Q: The target is a CENP-V/GFA domain-containing protein from Desulfuromonadales.

Target sequence: MEGHFTGSCHCGEVAFEINGKVLNVVNCHCSICRKANGGVFSSFAVVPEEIFTVVKGGDSLTRYAMSDKGEKNFCSVCGAPVFNRNKLYPGIAVVPLGCFEEPARLTPQADIFCADRLPWVTPYGGSNCYDQGFDG

Starting nanobody: DVQLQESGGGLVQAGGSLRLSCAASGSILSFLLVGWWRQAPGKEREFVARIVGNEDILLADSVKGRFTISIDSAENTLALQMNRLKPEDTAVYYCFADGSGEYWGQGTQVTVSS

A model of the two together, with the target as the first chain:
Amino acid sequence: MEGHFTGSCHCGEVAFEINGKVLNVVNCHCSICRKANGGVFSSFAVVPEEIFTVVKGGDSLTRYAMSDKGEKNFCSVCGAPVFNRNKLYPGIAVVPLGCFEEPARLTPQADIFCADRLPWVTPYGGSNCYDQGFDG
Amino acid sequence: DVQLQESGGGLVQAGGSLRLSCAASGSILSFLLVGWWRQAPGKEREFVARIVGNEDILLADSVKGRFTISIDSAENTLALQMNRLKPEDTAVYYCFADGSGEYWGQGTQVTVSS
Repeated sequence: MEGHFTGSCHCGEVAFEINGKVLNVVNCHCSICRKANGGVFSSFAVVPEEIFTVVKGGDSLTRYAMSDKGEKNFCSVCGAPVFNRNKLYPGIAVVPLGCFEEPARLTPQADIFCADRLPWVTPYGGSNCYDQGFDG
Repeated sequence: DVQLQESGGGLVQAGGSLRLSCAASGSILSFLLVGWWRQAPGKEREFVARIVGNEDILLADSVKGRFTISIDSAENTLALQMNRLKPEDTAVYYCFADGSGEYWGQGTQVTVSS
């Protein structure tokens, strides 16, 4: 998905731009994402850091280290998550889909960590539900 | 579970080349990220190269211009072409995949002699 994308936290204090290709859009069912964002799953865009720019309110971001590897960045004013990083995927920002100005332009292409999926949640992608049970 | 197996390591003289391969028991294209990390004796494991979304490539600054990462979808393998090798490239090289979990291979030793 290539283009110009914009988004912000809920209160508008933090805003970002993306100019280029969003590499993937996924629904993550892992328990870490559930607790980190307070939802039963999380939808997010996978974006190269080089095309992701915080254009407003960078000083209003609070960084929370979720582990040795992962961090979340949220607006200090309204608490909305804006993007995450992980040392295991360098050069990538993970951006909650709900932060985008026009989130309907970004369709989830897959569900991941489906082994952790809550049993009453139906995967959006249907047949592309990767529990990664490759019995090869 | 996914199984990852590296091959292609060995001893090479400085300036030489090696090609590492990583075979996956499932489809390598199904992962969000695949890549290579390395660990030299007494050091922390460090990033070498990765592919995200089967198309976005990043290499560590220390290997740019010398290493190339690629996926061979026909063979279902991840490759690392290492050219102009230096003694500081000596390490155990690990294949890594991220999707439903973090999967690591057992590692393959690369030794570059001066």

A: Every structure and outcome here is computed, and none comes from measurement.

Q: Numbering each chain sequentially, what does L to P at binder position 32, in CDR1, do?

A: Predicted affinity decreases sharply. L32 rests against target V46, and with proline no reliable pose emerges. Proline may distort the loop, since it restricts the backbone and lacks an amide hydrogen.

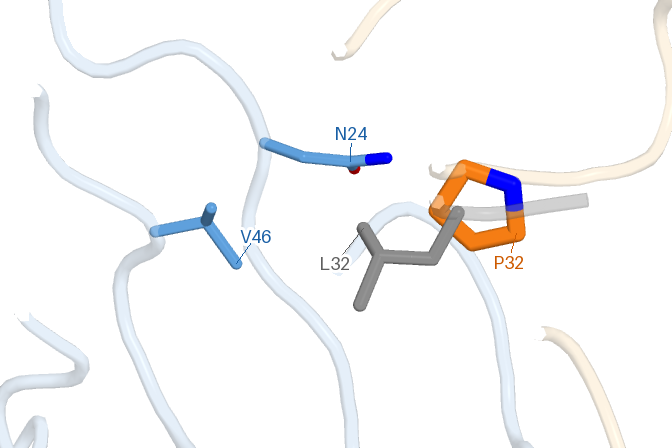
L to P at position 32, with the old side chain gray, the new one orange and target N24 and V46 blue. Only one of the repeated predictions is pictured each time, with dashes for its possible hydrogen bonds; the discussion ignores those that don't recur across predictions.

Q: What about E to Y at position 55, in CDR2?

A: Computed binding goes down. Tyrosine contacts target K21 and L23 and hydrogen-bonds to the L23 backbone, but gives up glutamate's salt bridge to K21, which probably matters more. Contacts with target V46 and Q132 also disappear.

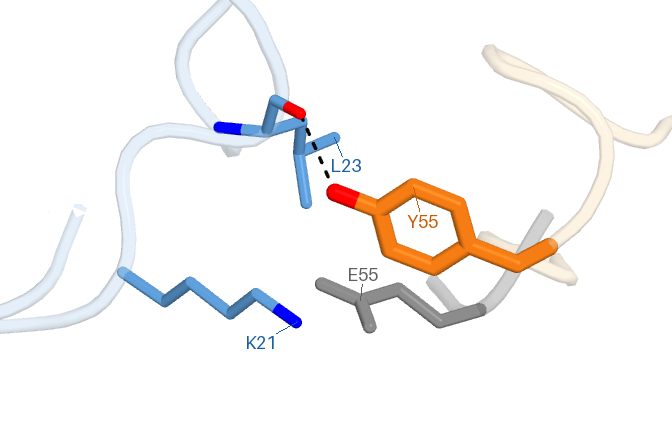
E to Y at position 55, with target K21 and L23.

Q: And S to R at position 100, in CDR3?

A: Predicted affinity increases, making this the running best. Serine lies against target Q132, whereas the longer, positive arginine reaches F134 and forms a salt bridge with D135. That appears to outweigh the loss of two framework contacts, binder W37 with target P90 and binder W104 with target L88.

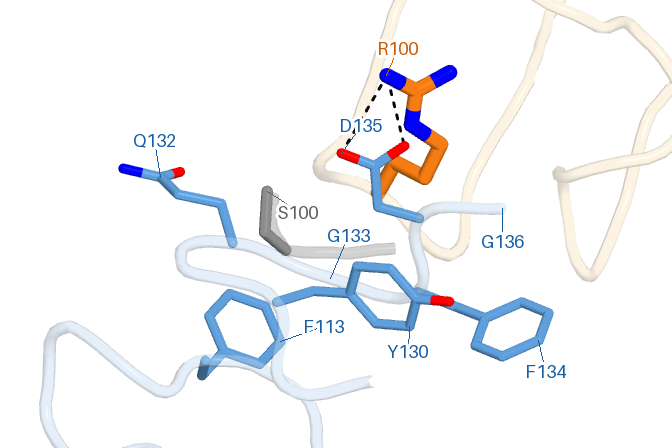
S to R at position 100, with target Q132, F134 and D135.

Q: The next step is G to S at position 53, in CDR2. How does it fare?

A: It is predicted to be advantageous and is carried forward. Glycine has no lasting contact, while serine sits against target L23 and hydrogen-bonds to its backbone. A small polar residue seems well suited to this strand.

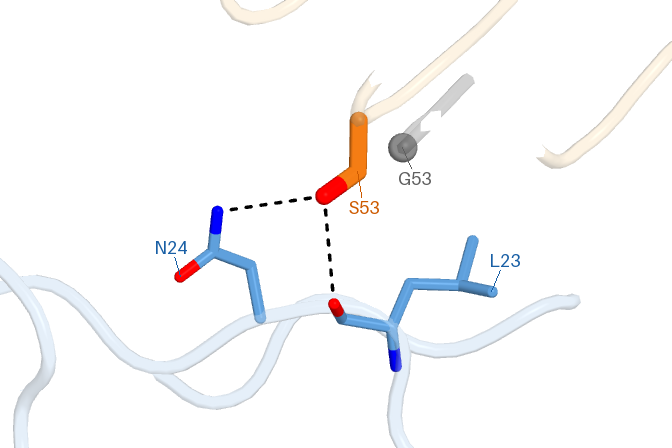
G to S at position 53, with target L23 and N24.

Q: What follows from R to W at position 50, also in CDR2?

A: Computed binding goes down steeply. R50 hydrogen-bonds to the backbone of target P90 and leans on I92, while the tryptophan variant cannot be placed with confidence. A rigid ring probably cannot mimic arginine's flexible stem and polar tip.

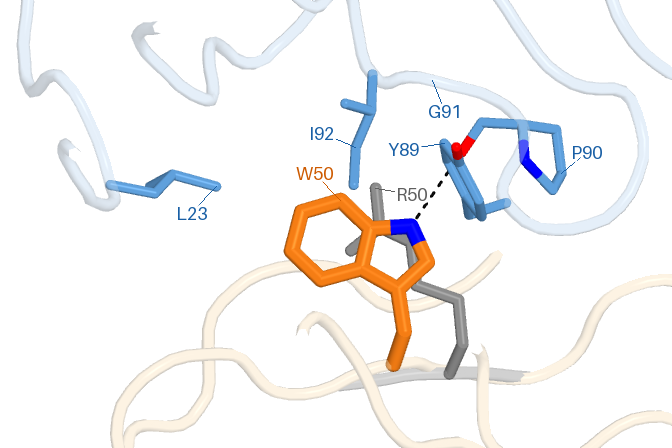
R to W at position 50, with target P90 and I92.

Q: Suppose S to G at position 53 comes together with E to F at position 55?

A: The pair is predicted to be severely damaging, and no dependable pose remains. It removes both the serine that bonds to target L23 and the charge that pairs with target K21, so this step alone cannot divide the blame.

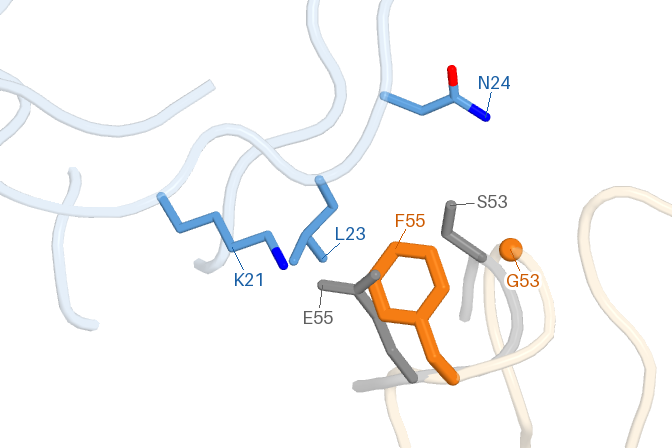
S to G at position 53 and E to F at position 55, with target K21, L23 and N24.

Q: How about G to Q at position 99, in CDR3?

A: Predicted affinity decreases. Glycine only grazes target Y89, I112 and G133, while glutamine settles against F134. The added contact does not explain the decline; perhaps the loop needs glycine's backbone freedom.

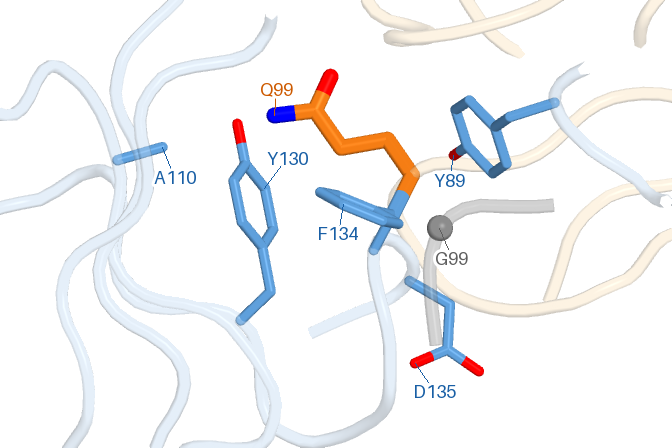
G to Q at position 99, with target Y89 and F134.

Q: And G to D at position 101, in the same loop?

A: This swap is predicted to be damaging. Glycine brushes target F113, and aspartate finds no steady partner. It may constrain the loop or add a charge that nothing compensates.

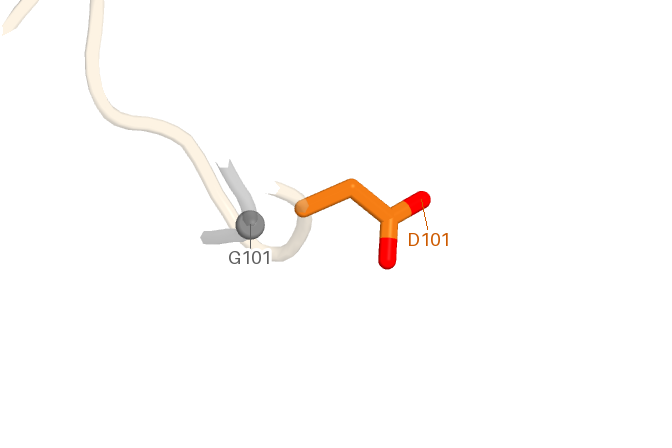
G to D at position 101, with no target residue near enough to draw.

Q: What does E to F at position 55 do by itself?

A: Computed binding goes down. Phenylalanine keeps contact with target K21 and L23 but loses the salt bridge, and gains elsewhere, including binder R100 pairing with target D116, do not make up for it. As with tyrosine, a ring seems a poor trade for the charge. The drop is milder than with the double swap, which supports keeping binder S53.

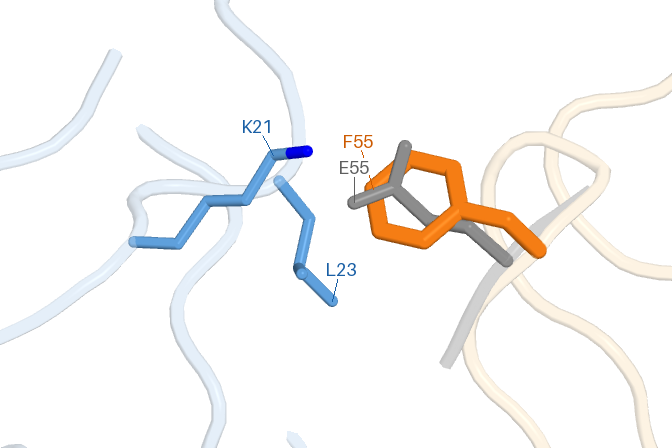
E to F at position 55, with target K21 and L23.

Q: What happens with R to H at position 100?

A: Predicted affinity is about unchanged, so arginine stays. In the running best at this stage, R100 rests only on target G133, without the D135 salt bridge, so there may be little to lose. Histidine skims several target residues, including I112 and Q132, and binder W37 regains target P90.

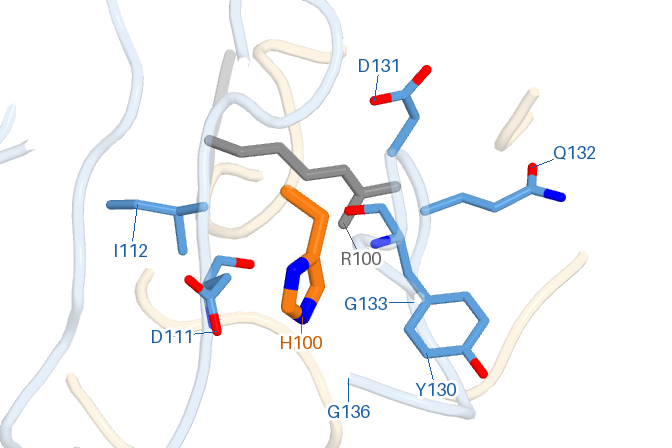
R to H at position 100, the old binder overlaid on the new pose, with target I112, Q132 and G133.

Q: And R to K at position 50?

A: Predicted affinity decreases greatly, leaving no trustworthy pose. Lysine keeps the charge but lacks the broad guanidinium group. With tryptophan also failing, arginine's particular reach and hydrogen-bond geometry at target P90 and I92 look important.

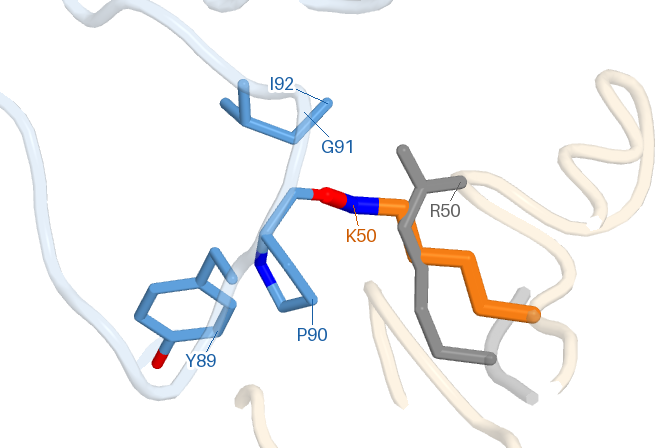
R to K at position 50, with target P90 and I92.

Q: What comes of R to Y at position 100?

A: It is predicted to be tolerated, without gain, so arginine again stays. Tyrosine trades contact with target G133 for I112 and Y130, suggesting that this region offers alternative surfaces to a large side chain.

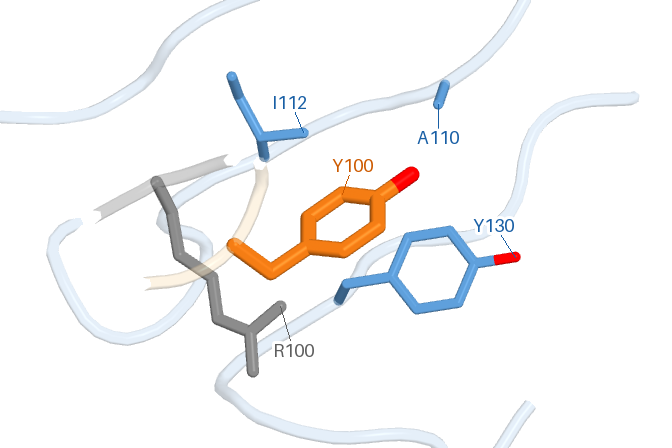
R to Y at position 100, the old binder overlaid on the new pose, with target I112 and Y130.

Q: How about L to I at position 33, in CDR1, together with Y to K at position 103, in CDR3?

A: Computed binding goes up, and both swaps join the running best. Isoleucine lies against target Y89 just as leucine does, while lysine loses tyrosine's hydrogen bond to target Q132 and hardly reaches it. These contacts do not explain the gain, and neither swap can be credited alone.

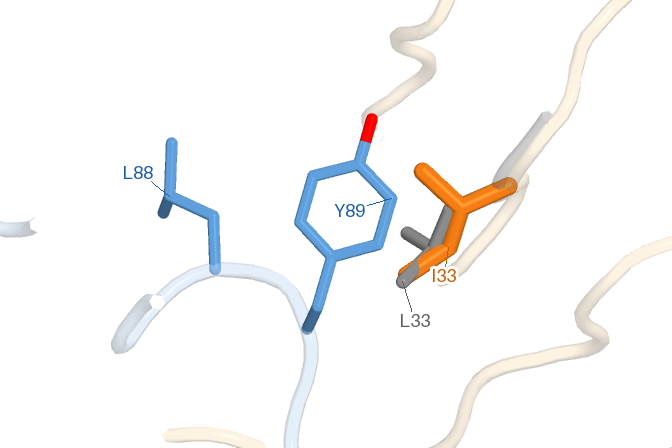
L to I at position 33, with target L88 and Y89.

Q: What does G to R at position 99 do?

A: Predicted affinity decreases. Like glycine, arginine makes only glancing contacts around target Q132 to F134. Binder R100 also loses its salt bridge to target D135, which is present again in the running best. The new side chain may unsettle its neighbour.

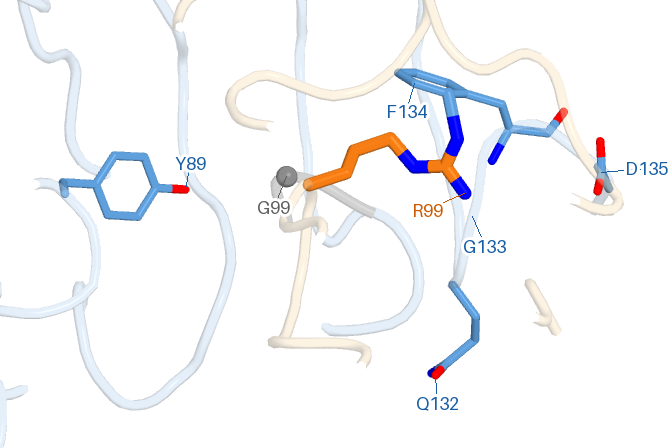
G to R at position 99, with target Q132, F134 and D135.

Q: And F to Q at position 31, in CDR1?

A: Computed binding holds about level, and the swap is not kept. Neither residue touches the target consistently, which probably explains the indifference, although binder E55 gains packing against target K21.

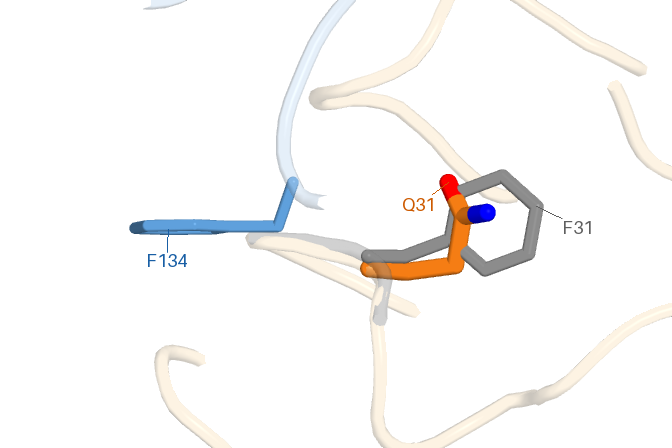
F to Q at position 31, with target F134.

Q: What about G to Y at position 99?

A: It is predicted to be highly damaging. Where glycine makes only light contacts, tyrosine presses on target F113 and the pose shifts. Target Y89 loses binder L32 and meets binder R50 and F96 instead, while binder W37 hydrogen-bonds to the backbone of target L88. Glutamine, arginine and tyrosine all lose here, suggesting a need for smallness or flexibility.

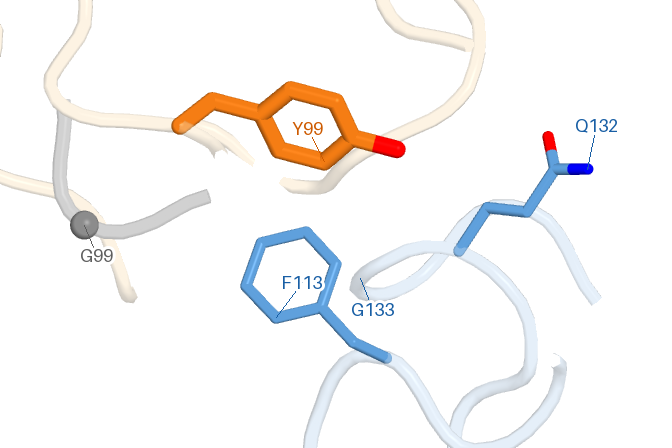
G to Y at position 99, the old binder overlaid on the new pose, with target F113, Q132 and G133.

Q: Which design is best overall?

A: It carries S to R at position 100, G to S at 53, L to I at 33 and Y to K at 103. Its predicted affinity is far above that of the start, and its interface is modelled with confidence.

Final nanobody: DVQLQESGGGLVQAGGSLRLSCAASGSILSFLIVGWWRQAPGKEREFVARIVSNEDILLADSVKGRFTISIDSAENTLALQMNRLKPEDTAVYYCFADGRGEKWGQGTQVTVSS

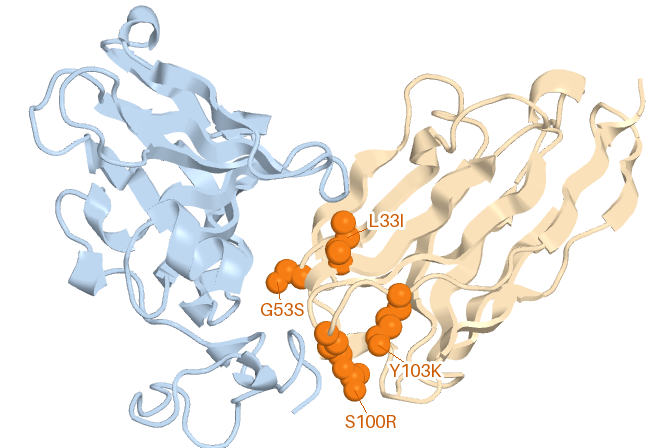
The final complex, with the target pale blue, the binder pale orange and the side chains that differ from the start as orange spheres.

Q: What does this target want from a binder?

A: The predictions favor largely hydrophobic cover for the target loop from L88 to P90. Binder W37, F96 and W104 meet its L88, binder L32 and I33 its Y89, and binder F47 and L58 its P90. Binder D98 adds a hydrogen bond to target Y89, and binder E102 a salt bridge to target K69.

In CDR2, they favor arginine at 50 for the backbone of target P90, serine at 53 for hydrogen bonds to target L23 and N24, and glutamate at 55 for target K21. In CDR3, arginine at 100 can pair with target D135, though histidine and tyrosine do about as well where tried.

The predictions argue against proline at binder position 32, tryptophan or lysine at 50, aromatic rings at 55, large side chains at 99 and aspartate at 101.